# Refining a nanobody against a DNA repair methyltransferase

The surface covered by this nanobody spanned two helical stretches and the loop between them, with hydrophobic side chains lying among charged ones. It belonged to methylated-DNA--[protein]-cysteine S-methyltransferase from Candidatus Altarchaeota, and the sequence used may be one domain of that protein.

Target sequence: MALESDLARYYNGRVVDFSGYELDLTYSTGFQKMVWRVVRKIPYGKTLTYREVAEALGMPKAARAVGNALNENPTPILIPCHRVVGSRDIGGFRGGSALKKRLLKLEGVL

Starting nanobody: QVQLVESGGGLVQAGGSLRLSCAASGSSSNYYYVGWYRQAPGKQRELVAAIFGNGRTNYADSVKGRFTLSRDNAKNTVYLQMNSLKPEDTAVYYCNVDSDRDYWGQGTQVTVSS

Folding the sequences together gives this model.
Amino acid sequence: MALESDLARYYNGRVVDFSGYELDLTYSTGFQKMVWRVVRKIPYGKTLTYREVAEALGMPKAARAVGNALNENPTPILIPCHRVVGSRDIGGFRGGSALKKRLLKLEGVL
Amino acid sequence: QVQLVESGGGLVQAGGSLRLSCAASGSSSNYYYVGWYRQAPGKQRELVAAIFGNGRTNYADSVKGRFTLSRDNAKNTVYLQMNSLKPEDTAVYYCNVDSDRDYWGQGTQVTVSS
């Protein structure tokens, strides 16, 4: 499967663009979809803060809600929520902060 | 529904400049992402430059310092100023805009001769 091959390449430290994989977000709220679409645009090896994501959506006061939407991410990696960080720390992650740190190290951010 | 029209491509000698334009038409007024991508024959499409709705920009390492992305929201137009062009910049350049969904233009050819 092309997805499995691309995931293997990603975990081996290759730059992979997952934006071409369509996601079934039938049960997601409109706000969740907006957040995840912005996050899917963050390039490999780059980050935005929670506030920057909220600002990109035109909702500068919504950083906490952005964090909540990212915690509900149904497909990590394809929606790269690990690339969204706090201004002073890496912030939370659905799979735990250790995994987030490993993904950021893999991408050369840390 | 949004339609994107790229323009400004063409043939230019190495060291020259071009400015690409991506004009958006339709009812969507708040783009939270605009990206320029390029694809040379036989190669994968790659991100060249992007700007998020908050103004945060990202550039590919290969174009950093030579290319500048800007927006004119009043005209719903995004520009890519390409300076110090090299033959390896030769590609079809595509505009990508994200609002309620992902929109792609048809592409504009840039050819840089030595």

All structures and mutation effects described here were computed, not measured. Residues are numbered sequentially along each chain, without an antibody numbering scheme. Each candidate was built from and compared with the working design, the best sequence up to that point.

## 1. S99P

Incorporating S99P was predicted to reduce affinity sharply. Ser99, in CDR3, had only grazed the target's Arg37, yet the candidate could not be placed reliably on the target and was dropped. Proline restricts the backbone and removes its amide hydrogen, which may have disturbed the loop.

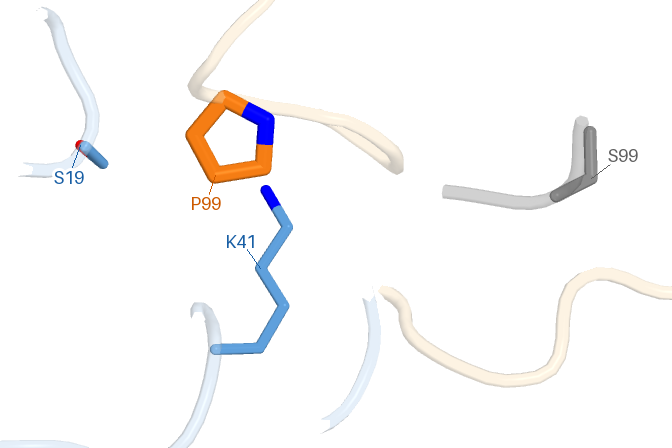
S99P overlaid on the earlier pose near target Ser19 and Lys41, with the old side chain gray, the new one orange and target residues blue. The close-ups each come from a single predicted structure, whose polar contacts are dashed; the discussion ignores those that don't recur across predictions.

## 2. S99E

The S99E variant, set against the working design, was a much weaker predicted binder and was discarded. Glutamate might seem a natural partner for the target's nearby Arg37, but no dependable binding arrangement emerged. Together with the proline result, this suggested that the loop relied on serine's small size or flexibility.

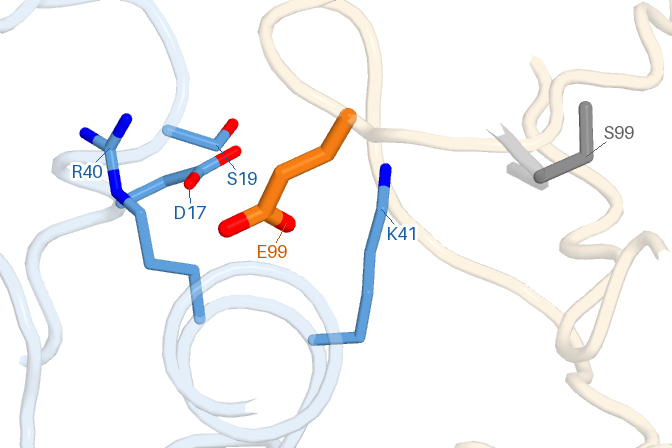
S99E overlaid on the earlier pose near target Asp17, Ser19, Arg40 and Lys41.

## 3. Y32Q and R56N

Next to the working design, the Y32Q/R56N variant was predicted to bind worse. It had an uncertain pose and was set aside. Tyr32 in CDR1 had rested on the target's Val38 and Leu57. Arg56 in CDR2 had formed a salt bridge with target Glu52, hydrogen-bonded to the Thr47 backbone and lain against Leu48. Losing either the ring or the long, charged side chain could have been responsible.

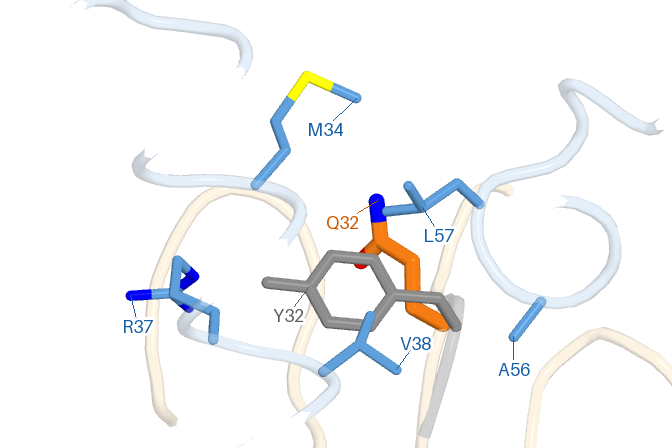
Y32Q with target Met34, Arg37, Val38, Ala56 and Leu57.

## 4. S99E and D102S

When S99E and D102S were introduced, the computed verdict was severe impairment, with no trustworthy pose, and neither was kept. D102S removed the CDR3 carboxylate that had paired with the target's Lys41. However, S99E alone had already been very damaging, so the cost of losing that salt bridge remained unknown.

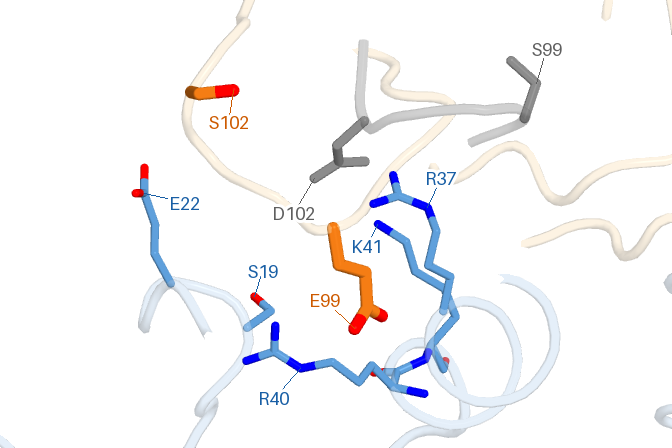
S99E and D102S overlaid on the earlier pose near target Ser19, Glu22, Arg37, Arg40 and Lys41.

## 5. R56F and N96I

Taken together, R56F and N96I appeared to disfavor binding in the prediction and were rejected. Phe56 lay against the target's Glu52 but could reproduce neither arginine's salt bridge nor its hydrogen bond. In CDR3, Ile96 merely brushed target Lys41, to which asparagine had hydrogen-bonded. The binder's Leu47 and Phe52 also lost contact with Pro43 and Ile42, respectively. Nonpolar groups seemed poor substitutes at one or both sites.

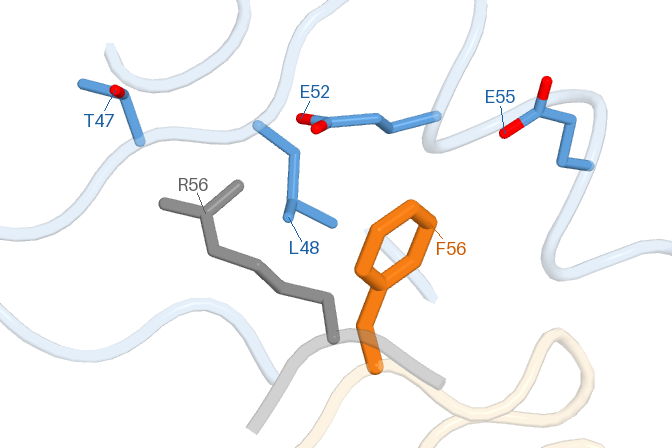
R56F with target Thr47, Leu48, Glu52 and Glu55.

## 6. N96E and R101S

Incorporating N96E and R101S was expected to reduce affinity greatly, and the pair was abandoned. Asn96 had hydrogen-bonded to the target's Lys41, and the backbone of Arg101, also in CDR3, to Arg37. The candidate's placement was too uncertain to show what replaced these bonds. Glutamate may have crowded a lysine already served by the binder's Asp98 and Asp102, although its effect was not isolated.

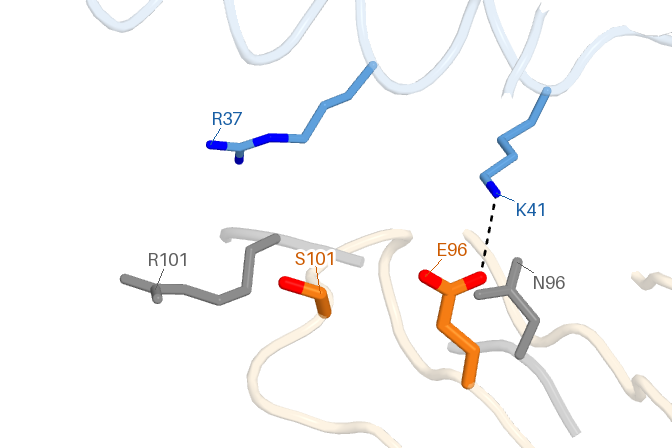
N96E and R101S with target Arg37 and Lys41.

## 7. F52G

The F52G variant was a far weaker predicted binder than the working design, lacked a reliable pose and was discarded. Phe52 in CDR2 had nestled among the target's Val38, Lys41, Ile42 and Leu48. Glycine has no side chain to cover this largely hydrophobic patch, so the mutation probably removed a central anchor.

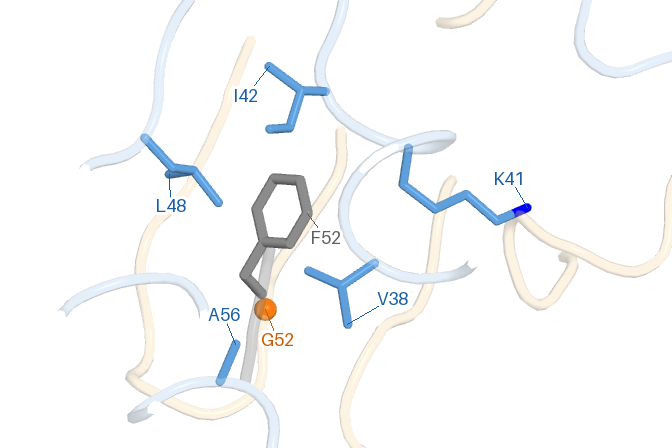
F52G overlaid on the earlier pose near target Val38, Lys41, Ile42, Leu48 and Ala56.

## 8. Y31I and R101G

Next to the working design, the Y31I/R101G variant was predicted to bind better, and both mutations were carried forward. Tyr31 in CDR1 had made no consistent contact, whereas isoleucine lightly touched the target's Ala56. Gly101 only skimmed Arg37, losing the backbone hydrogen bond, and the binder's Asp98 lost its salt bridge to Lys41. These contacts did not explain the gain, and neither mutation could be credited alone.

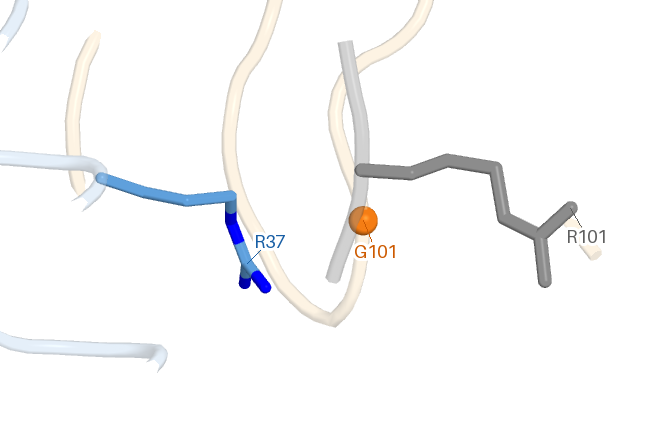
R101G with target Arg37.

## 9. N58F

When N58F was introduced, the predicted verdict was a large improvement, and this candidate became the working design. Asn58 in CDR2 had leaned on the target's Pro43. Phenylalanine kept that contact and extended it to Lys46 and Leu48. The broad ring probably buried more nonpolar surface, including the hydrocarbon stem of the lysine.

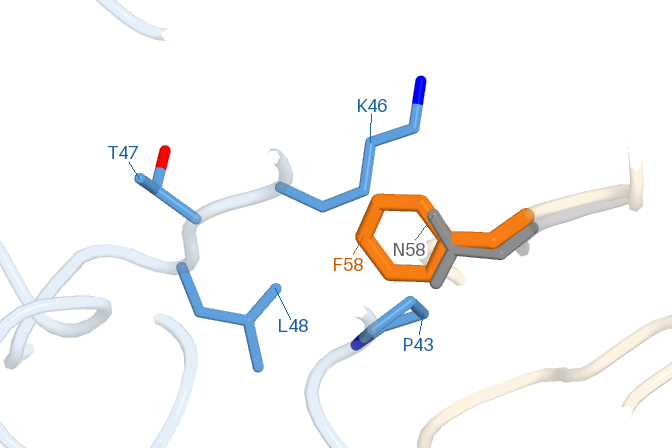
N58F with target Pro43, Lys46, Thr47 and Leu48.

## 10. Y32F and G101D

As a pair, Y32F and G101D appeared roughly binding-neutral in the prediction, so the working design stood. Tyr32 by now contacted the target's Met34, Val38 and Leu57, and phenylalanine traded Leu57 for Arg37. Asp101, like glycine, only grazed Arg37, while the binder's Asp98 regained its bridge to Lys41. The tyrosine hydroxyl seemed dispensable, unless the mutations offset each other.

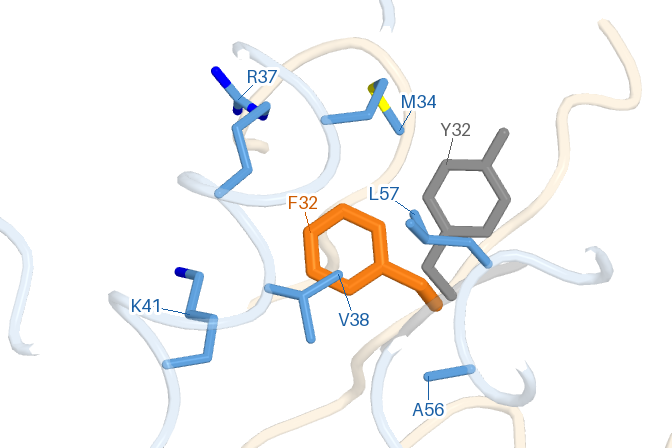
Y32F with target Met34, Arg37, Val38, Lys41, Ala56 and Leu57.

## 11. Y33L and F58Y

Incorporating Y33L and F58Y was predicted to reduce affinity steeply. The pose became uncertain, and both were dropped. Y33L removed a CDR1 ring that had lain against the target's Lys41, while F58Y added a hydroxyl to the ring covering Pro43, Lys46 and Leu48. Either lost packing or a poorly accommodated polar group could have caused the decline.

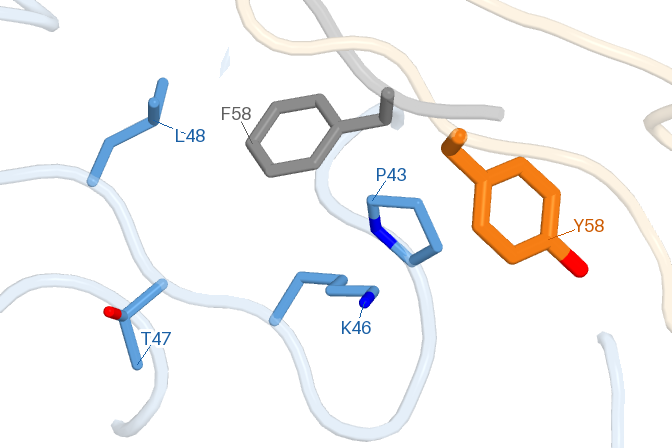
F58Y with target Pro43, Lys46, Thr47 and Leu48.

## 12. N30S

The N30S variant, set against the working design, was about equivalent in predicted binding and was not adopted. Asn30 in CDR1 had just reached the target's Gly58, and the shorter serine made no lasting contact. This peripheral position seemed to contribute little.

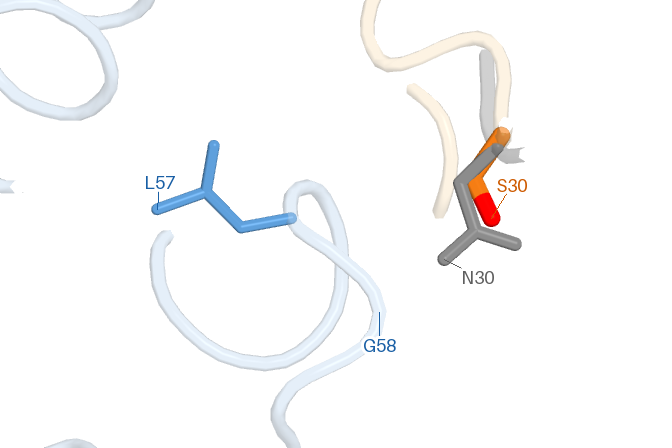
N30S with target Leu57 and Gly58.

## 13. Y32H and G101R

Next to the working design, the Y32H/G101R variant was predicted to bind better, and it took over. Histidine preserved tyrosine's contacts with the target's Met34, Val38 and Leu57. The restored Arg101, like glycine, only brushed Arg37. Elsewhere in the binder, Phe52 gained contact with Ala56 and the Asp100 backbone hydrogen-bonded to Arg37. The benefit may have come from this subtle reseating, which could not be assigned to either mutation.

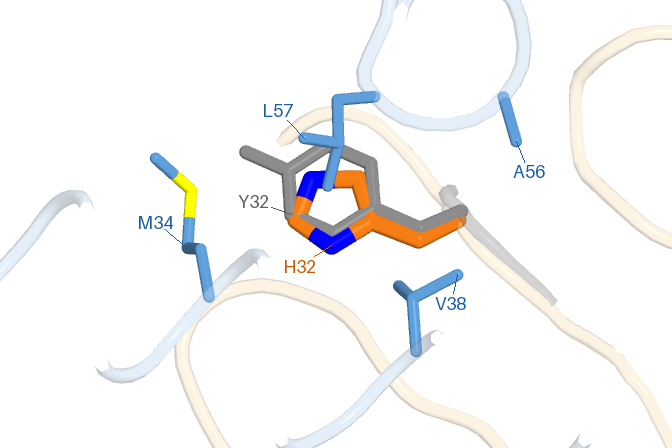
Y32H with target Met34, Val38, Ala56 and Leu57.

## 14. D98S

When D98S was introduced, the computed verdict was essentially no change, and aspartate stayed. Asp98 had pressed against the target's Arg37 and formed a salt bridge with it, whereas serine only grazed Arg37 and Lys41. Such a bridge can contribute little, perhaps because pairing charges barely repays the cost of stripping away their water.

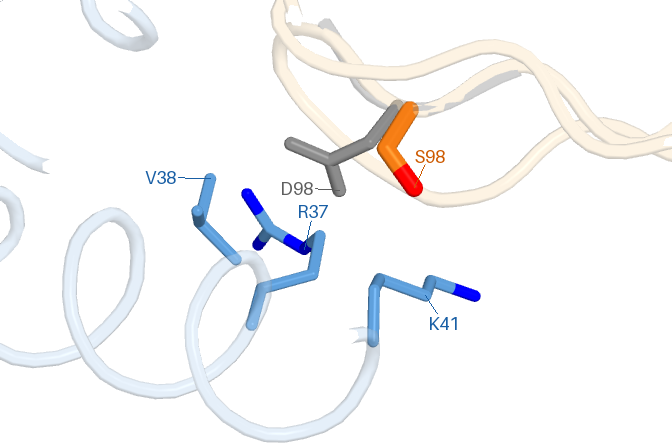
D98S with target Arg37, Val38 and Lys41.

## 15. F58T and D102Y

Taken together, F58T and D102Y appeared strongly unfavorable for predicted binding and were rejected. Thr58 reached the target's Pro43 but not Lys46 or Leu48. Tyr102 exchanged the Lys41 salt bridge for packing against Arg37 and Lys41 and a hydrogen bond to the Arg37 backbone. The binder's Phe52 also lost Ala56. The new contacts evidently did not make up for these losses.

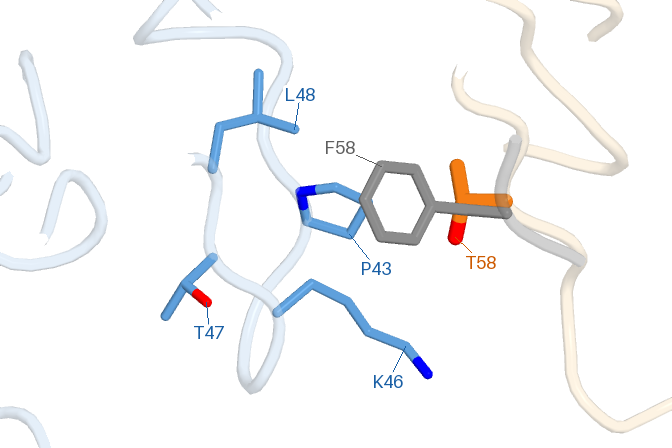
F58T with target Pro43, Lys46, Thr47 and Leu48.

## 16. F58V and D102N

Incorporating F58V and D102N was predicted to reduce affinity markedly, leaving the working design unchanged. Val58 retained only the target's Lys46, and Asn102 hydrogen-bonded to the Ser19 backbone instead of pairing with Lys41. Elsewhere, Asp98 gained contact with target Val38 and ceded its Arg37 salt bridge to Asp100, while His32 lost Met34 and Phe52 lost Ala56. Valine was probably too small, although the lost charge at position 102 may also have mattered.

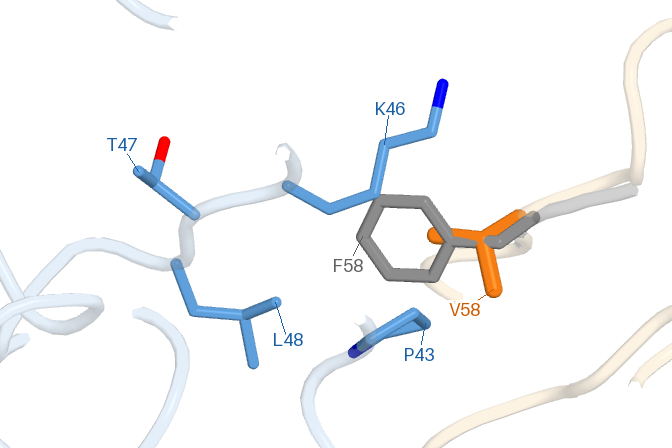
F58V with target Pro43, Lys46, Thr47 and Leu48.

## What the target wants from a binder

The best design carried Y31I, Y32H and N58F, with position 101 back at arginine. It had a confidently modelled interface and was predicted to bind far better than the starting nanobody.

Final sequence: QVQLVESGGGLVQAGGSLRLSCAASGSSSNIHYVGWYRQAPGKQRELVAAIFGNGRTFYADSVKGRFTLSRDNAKNTVYLQMNSLKPEDTAVYYCNVDSDRDYWGQGTQVTVSS

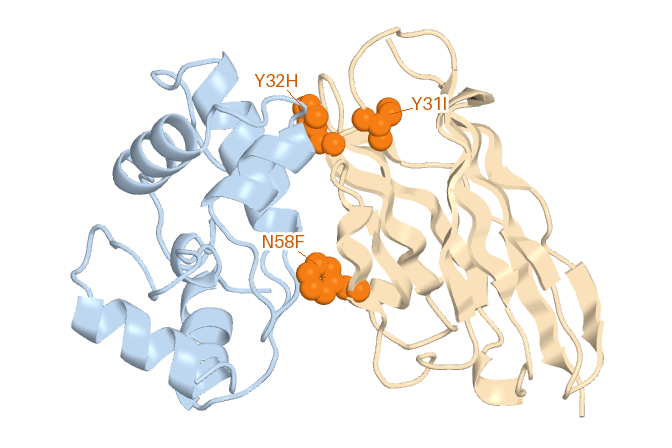
The whole final complex, with the target pale blue, the binder pale orange and side chains that differ from the start shown as orange spheres.

The predictions favored aromatic cover of the target's nonpolar surface. The clearest evidence, from single mutations, supported Phe52 over Val38, Ile42 and Leu48, and Phe58 over Pro43, Lys46 and Leu48. Binder position 32 accommodated several rings against Met34 and Val38, with histidine in the best design.

Paired mutations gave less direct support for keeping Arg56 opposite the target's Glu52, and Tyr33, Asn96 and Asp102 around its Lys41. Binder positions 30 and 98 tolerated serine. The predictions argued against stripping the ring from position 52, shrinking Phe58, or replacing Ser99 with proline or glutamate, however slight that serine's contact first looked.